User: I have a nanobody and its target, protein E6 from Dyoiotapapillomavirus 2. How does the starting design sit on it?

Target: MAWRYEKLPCIFCKCPLNKVDAHYFHEGDYRCVKRENQWHAVCRPCILAVCKLERDLWEDLLRYSGDDVERISGRRLEDINVRCKICGGGVTDSEKQYNKLTKKPFYFYRRRWRTRCYDCKRAGNAGQ

Starting nanobody: QVQLVESGGGLVQAGGSLRLSCAASGSISGIRIQGWYRQAPGKQRELVAAIDSGGEIDYADSVKGRFTLSRDNAKNTVYLQMNSLKPEDTAVYYCNVQSKRDYWGQGTQVTVSS

The predicted pose of the binder on its target:
Amino acid sequence: MAWRYEKLPCIFCKCPLNKVDAHYFHEGDYRCVKRENQWHAVCRPCILAVCKLERDLWEDLLRYSGDDVERISGRRLEDINVRCKICGGGVTDSEKQYNKLTKKPFYFYRRRWRTRCYDCKRAGNAGQ
Amino acid sequence: QVQLVESGGGLVQAGGSLRLSCAASGSISGIRIQGWYRQAPGKQRELVAAIDSGGEIDYADSVKGRFTLSRDNAKNTVYLQMNSLKPEDTAVYYCNVQSKRDYWGQGTQVTVSS
């Protein structure tokens, strides 16, 4: 329930999460972090900026199909934790299977598989 | 709770046709992707056809040109027309609707005899 995250401080900017931030935090299945005896979340602008920095520093030119992800990992795609390269949110199995069907690329950097979630499939350049 | 109900499965000879239907029992808000998966005995479930919210339809290579997905919004129903069926199409077919969460049908058996 997204309302649980309203007003929690963002771990990066310390601003309290508004309703939109709480919605995205809940939908993305992010983890709260405890610092100095207080729980923190992450606001939408900060997580997008962090994901962009991560891409700028670590993404290479390699692109993988859904079949490649399974072959390299030795596991079924449904069992592999994949995060959105744009927003860092959890990518559901249905989104992974859709991206495999539609031949959208998967990425590997910083020990994690990535692809675009449904909400970010059209927002790639804006979310860089 | 919204339920997805599949129909149209059965036994058919190779080269034959079947039409699968998936009707939702109620309204699902925020639909992102609707599609059909199949699972043959001893194999992984695979997505074979999907339509997004904008109406863009995509197919697995193994069924492209033979299967046609369509949507009738007035009847709240998604169809899979399966033509030129092969024995390797034998599987349980599952309807799937993705919104904020996944909805699944119970599955319908399709058996293609040679």
């Amino acid at each position: 329930m997204a309302w649980r995250y309203e007003k929690l401080p963002c771990i990066f900017c310390k601003c309290p999460l508004n309703k939109v931030d709480a919605h995205y935090f809940h939908e993305g299945d992010y983890r709260c972090v405890k610092r100095e005896n207080q729980w923190h979340a992450v606001c939408r602008p900060c997580i997008l900026a962090v994901c962009k920095l991560e891409r700028d520093l670590w993404e290479d030119l390699l692109r993988y199909s859904g079949d490649d992800v399974e072959r390299i990992s030795g596991r079924r795609l449904e069992d592999i934790n994949v995060r959105c390269k744009i927003c860092g949110g959890g990518v559901t199995d249905s989104e992974k299977q859709y991206n495999k069907l539609t031949k959208k690329p998967f990425y590997f950097y910083r020990r994690r598989w990535r692809t675009r979630c449904y909400d970010c499939k059209r927002a790639g350049n804006a979310g860089q | 709770q919204v339920q997805l109900v599949e129909s149209g499965g059965g036994l058919v000879q190779a080269g034959g046709s079947l039409r699968l239907s998936c009707a939702a029992s109620g309204s699902i808000s925020g639909i992102r992707i609707q599609g059909w998966y199949r699972q043959a005995p001893g194999k992984q479930r695979e997505l074979v056809a999907a339509i997004d919210s904008g109406g863009e339809i995509d197919y697995a290579d193994s069924v492209k040109g033979r299967f046609t997905l369509s949507r009738d919004n007035a009847k709240n129903t998604v169809y899979l027309q399966m033509n030129s069926l092969k024995p390797e199409d034998t599987a349980v077919y599952y309807c799937n609707v993705q919104s904020k969460r996944d909805y699944w049908g119970q599955g319908t058996q399709v058996t293609v005899s040679s």

Reply: The structures and binding changes here all come from computation, with nothing measured. Numbering runs sequentially along each chain, without an antibody scheme.

The nanobody lies against a helical stretch of E6. Its framework residues Y37 and L47 rest on target Q97, while its L47, I33 and A50 surround target Y98. Its CDR3 reaches target S94, and CDR1 and CDR2 meet a target loop carrying Y118, D119 and K121.

User: What do the CDR2 substitutions D52L and S53D do? Binder D52 forms a salt bridge with target K121, and S53 hydrogen-bonds to target Y118.

Reply: The modelled interaction gets stronger, so this becomes the parent, the design that further steps build on. L52 packs against target Y98, while D53 only grazes Y118. Binder D58 also gains a hydrogen bond to Y98. Covering an aromatic ring with leucine may be worth more than an exposed salt bridge, though the substitutions arrive together and neither can take sole credit.

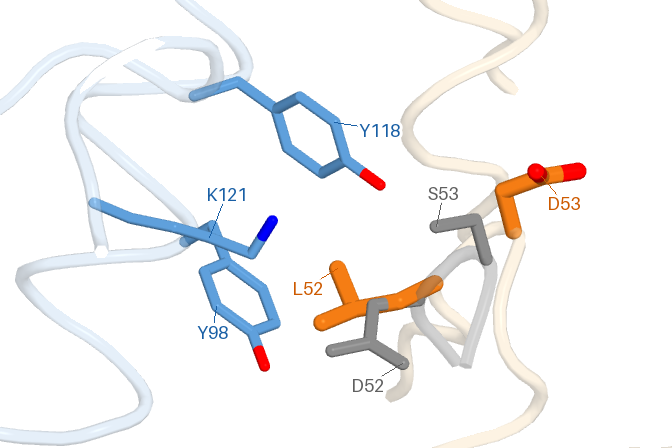
D52L and S53D beside target Y98, Y118 and K121, with old side chains gray, new ones orange and target residues blue. Throughout, dashed lines are the polar contacts of just the one model drawn; the discussion ignores those that don't recur across predictions.

User: What about I33M in CDR1 with Q98L in CDR3? Binder I33 touches target E95, Y98 and Y118, and binder Q98 rests on target S94.

Reply: This pair strengthens the modelled interaction, and both substitutions carry forward into the new parent. M33 lies against target S94 and Y98, and binder L98 against target T92 and E95. Binder R32 gains a backbone hydrogen bond to target Y118, and D102 gains one to the backbone of target D93. Flexible methionine and nonpolar leucine plausibly fit the helix surface better, letting their neighbors settle.

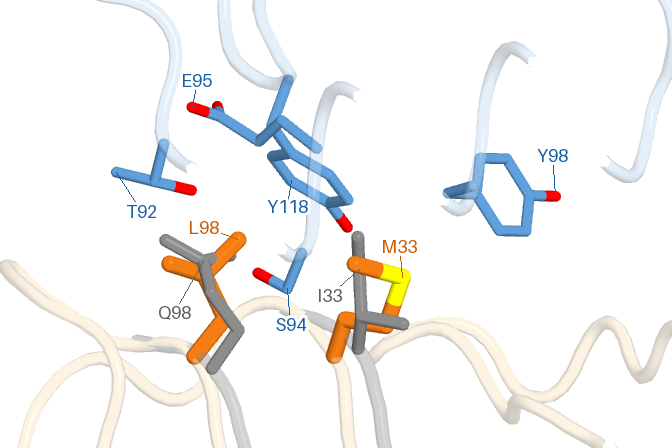
I33M and Q98L with target T92, S94, E95, Y98 and Y118.

User: And L52F with N96T? Binder L52 sits on target Y98, while N96 in CDR3 now hardly reaches target S94.

Reply: The modelled interaction gets much weaker, and the parent stays. F52 touches both Y98 and Y118 of the target, and T96 remains marginal. However, binder M33 loses its packing on target S94 and Y98. The larger ring may crowd this area, although N96T could also contribute.

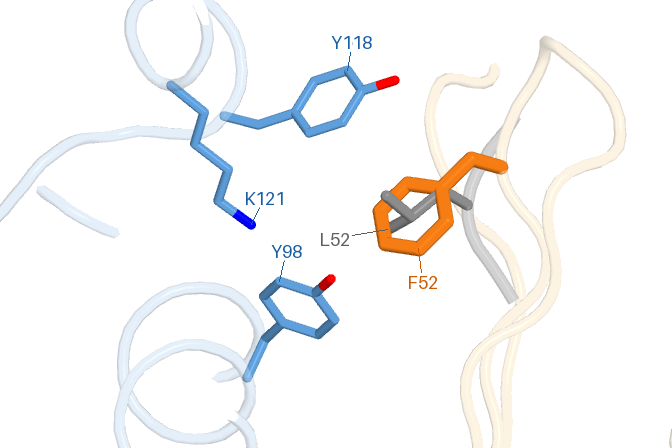
L52F near target Y98, Y118 and K121.

User: Suppose the binder takes R32K and E56K. R32 pairs with target E27 and D119, and packs on Y118 with a backbone hydrogen bond. E56 pairs with target R122.

Reply: The modelled interaction is essentially unchanged, so the parent is kept. K32 retains the contacts with target Y118 and D119 but misses E27, and K56 merely brushes target Y98. The lost salt bridges seem dispensable, perhaps because water competes for those charges.

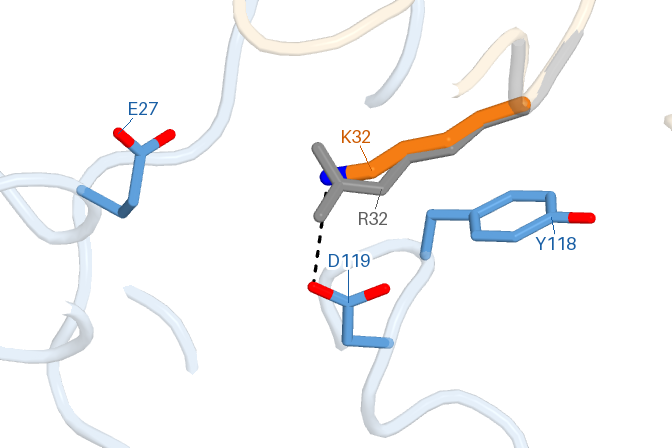
R32K with target E27, Y118 and D119.

User: How do D53N and Y59W fare in CDR2? Binder D53 scarcely touches target Y118, and Y59 scarcely touches target L101.

Reply: They leave the modelled interaction about where it is, and neither is adopted. N53 and W59 stay just as peripheral, which probably explains why removing a charge and enlarging a ring matter so little.

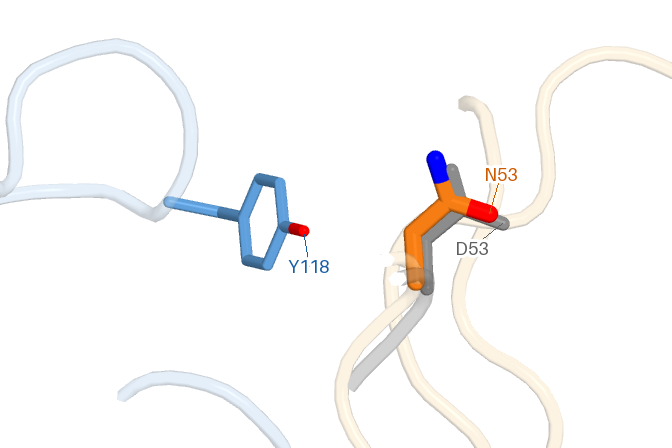
D53N next to target Y118.

User: What happens with L52I and D102N? Binder L52 packs on target Y98. D102, in CDR3, hydrogen-bonds to target T92 and S94 and to the backbone of D93 and S94.

Reply: The modelled interaction weakens sharply, leaving the parent in place. I52 still meets target Y98, but N102 keeps only its hydrogen bonding to S94. The salt bridge from binder R45 to target D93 also goes. Aspartate can accept hydrogen bonds on both oxygens, which suits hydroxyls and backbone amides near the start of a helix. Asparagine swaps one oxygen for a donor, a likely cost, though branched isoleucine may share the blame.

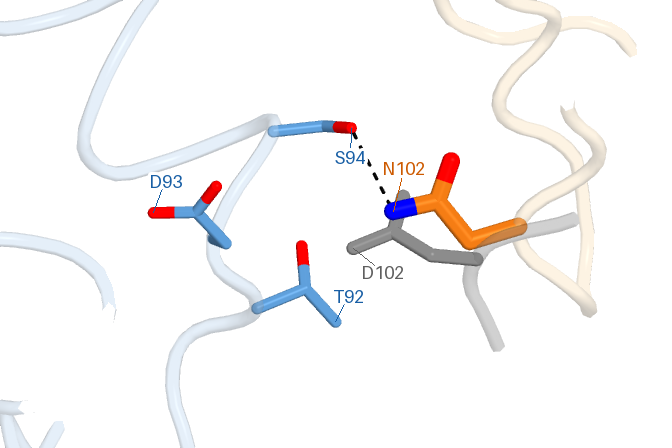
D102N with target T92, D93 and S94.

User: What of R32Y and M33H in CDR1? Binder R32 engages target E27, Y118 and D119, and M33 lies on target S94 and Y98.

Reply: The result is a far weaker modelled interaction, and the pair is dropped. No reliable binding position emerges, so new contacts cannot be described. Losing the positive charge near target D119 could hurt, as could replacing pliable methionine with a rigid, polar ring.

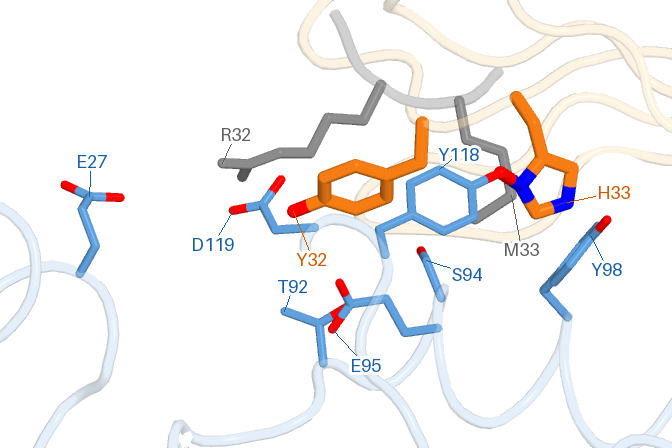
R32Y and M33H with target E27, T92, S94, E95, Y98, Y118 and D119.

User: How about L52V with L98Q? Binder L52 contacts target Y98, and binder L98 contacts target T92 and E95.

Reply: The modelled interaction gets weaker, so both leucines stay. V52 touches target Y98 and Y118, while the restored binder Q98 hydrogen-bonds to target T92 and rests on S94. Binder R32 loses its backbone bond to target Y118. A shorter side chain at one site and a more polar one at the other may fit less snugly, despite the new contacts.

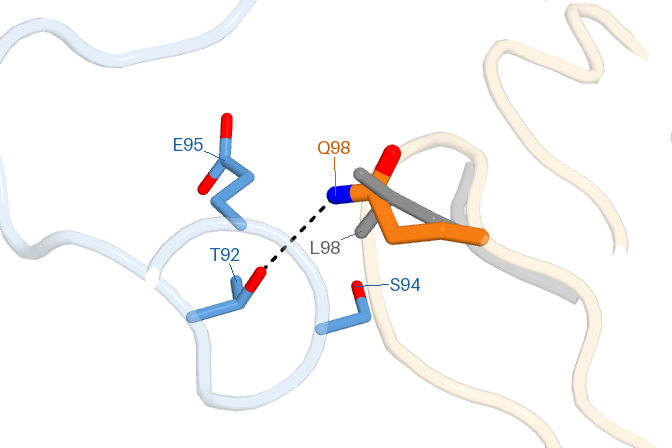
L98Q beside target T92, S94 and E95.

User: Take N96D and D102F in CDR3. Binder N96 only skims target S94, whereas D102 hydrogen-bonds along target T92, D93 and S94.

Reply: Here the modelled interaction is much weaker, with no trustworthy arrangement of the complex, and the parent stands. Phenylalanine cannot replace aspartate's hydrogen bonds and adds bulk at a polar site. That is a plausible cause, but the new charge at binder position 96 is not tested separately.

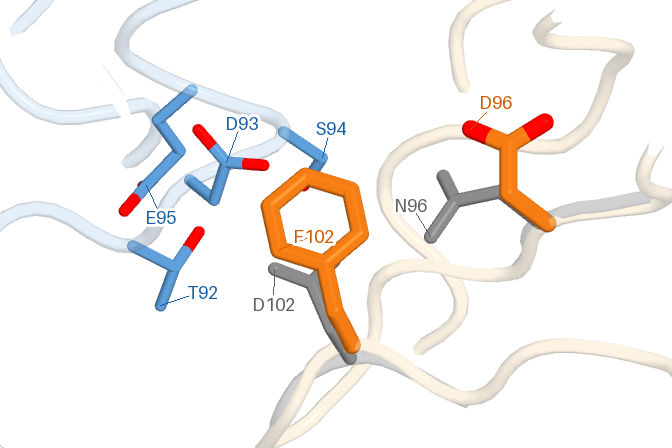
D102F and N96D near target T92, D93, S94 and E95, with the variant overlaid on the parent's pose.

User: What do A50R and D102S do? Binder A50, in CDR2, sits against target Y98, and D102 holds the target's T92 to S94 segment.

Reply: They greatly weaken the modelled interaction and are not kept. The binder's placement is again uncertain. Arginine may be too large for the space alanine fills beside target Y98, while serine is uncharged and probably too short to reproduce aspartate's bonds.

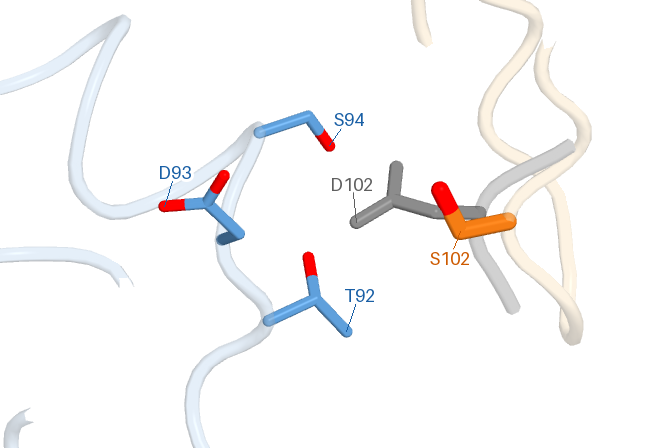
D102S near target T92, D93 and S94, with the variant overlaid on the parent's pose.

User: And L98G with D102L? Binder L98 packs on target T92 and E95, next to D102's hydrogen bonds with target T92, D93 and S94.

Reply: The parent holds, because the modelled interaction becomes far weaker. The nanobody adopts a different pose, with its G98 hardly touching target S94 and its L102 lying on target S94 and Q97. Removing both the packing and the hydrogen bonds probably frees CDR3 from its site.

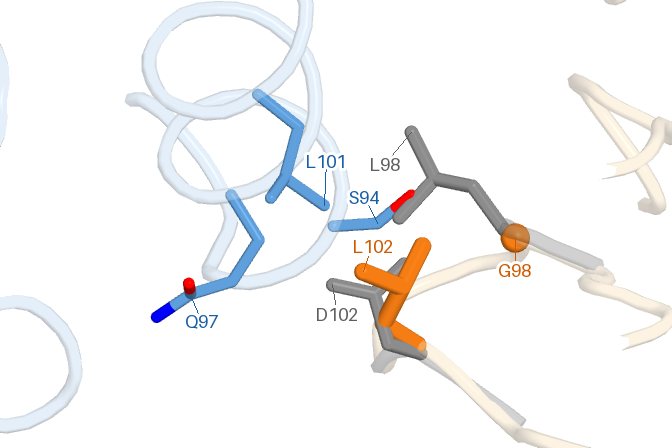
D102L and L98G with target S94, Q97 and L101, with the parent overlaid on the variant's pose.

User: What follows from Y59M and D102K? Binder Y59 is at the fringe of target L101, and D102 bonds to target T92, D93 and S94.

Reply: A large drop in the strength of the modelled interaction follows, so neither is retained. The complex has no dependable pose. Lysine is the likelier culprit, since it puts a long, positive donor where a short, negative acceptor sits, while binder position 59 makes little contact.

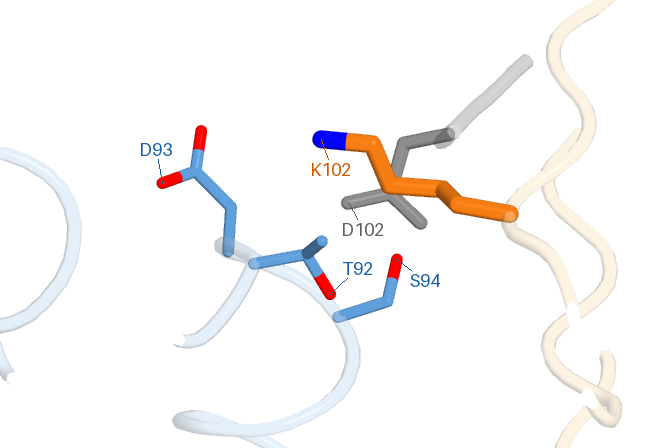
D102K with target T92, D93 and S94.

User: Consider R32K with K100R. Binder R32 contacts target E27, Y118 and D119, and K100 in CDR3 leans on target E27.

Reply: There is no appreciable change in the modelled interaction, and the parent remains. K32 again keeps target Y118 and D119 while giving up E27, and R100 packs on E27 as lysine does. Either long, positive side chain appears to serve at these positions.

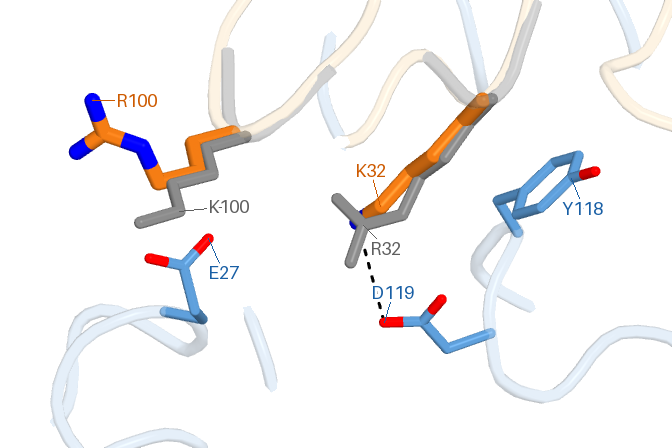
R32K and K100R with target E27, Y118 and D119.

User: What about L52E and Y59N? Binder L52 rests on target Y98, and Y59 barely meets target L101.

Reply: The modelled interaction weakens, and the pair is set aside. E52 packs on target Y98 and Y118, hydrogen-bonds to Y98 and forms a salt bridge with K121. N59 stays marginal, and binder K100 loses target E27. The added contacts do not explain the decline, but partly burying a charge beside aromatic rings may cost more than they return.

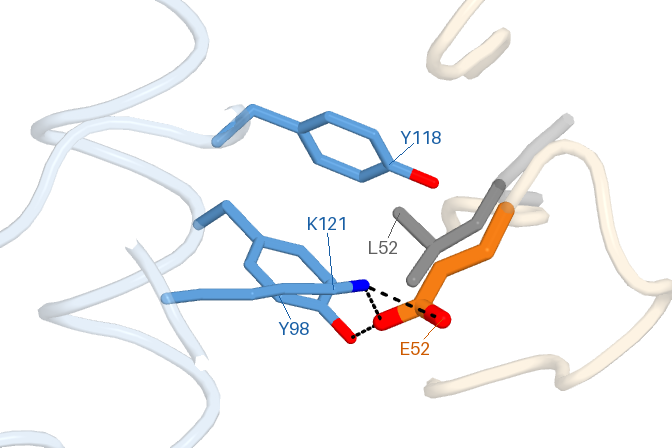
L52E with target Y98, Y118 and K121.

User: And Y59V with L98A? Binder Y59 just grazes target L101, and binder L98 covers target T92 and E95.

Reply: This step gives a weaker modelled interaction, so the parent is unchanged. V59 is still peripheral, and binder A98 only brushes target S94. Binder R45 and D102 also lose their bonds to target D93. Alanine is probably too small to supply the packing that steadies those neighbors.

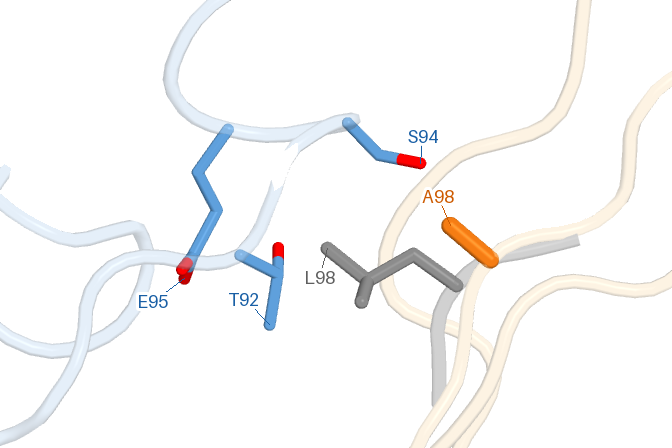
L98A near target T92, S94 and E95.

User: Which design is best overall, and what does this target want?

Reply: The best carries I33M, D52L, S53D and Q98L. Its modelled interaction is far stronger than the starting design's, and its interface is predicted with confidence.

Final nanobody: QVQLVESGGGLVQAGGSLRLSCAASGSISGIRMQGWYRQAPGKQRELVAAILDGGEIDYADSVKGRFTLSRDNAKNTVYLQMNSLKPEDTAVYYCNVLSKRDYWGQGTQVTVSS

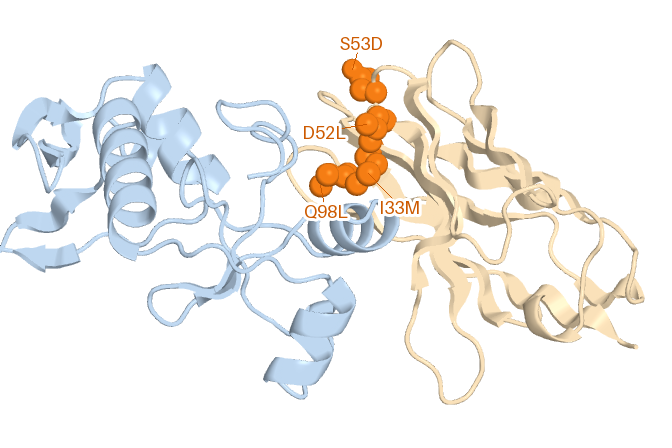
The whole final complex, with the target pale blue, the binder pale orange and side chains that differ from the start as orange spheres.

The predictions favor aspartate at binder position 102, accepting hydrogen bonds from target T92, D93 and S94, with leucine at binder position 98 packing on target T92 and E95. Around target Y98 they favor well-fitted nonpolar side chains, namely binder M33, L47, A50 and L52. Binder position 32 suits arginine or lysine facing target Y118 and D119, while positions 53, 56 and 59 look more tolerant.

They argue against replacing binder D102, shrinking L98 or making it polar, and putting extra bulk, beta-branching or charge in place of L52. Arginine at binder position 50 and rings at 32 and 33 also look risky. Since every step changes a pair of residues, these preferences for individual positions remain inferences.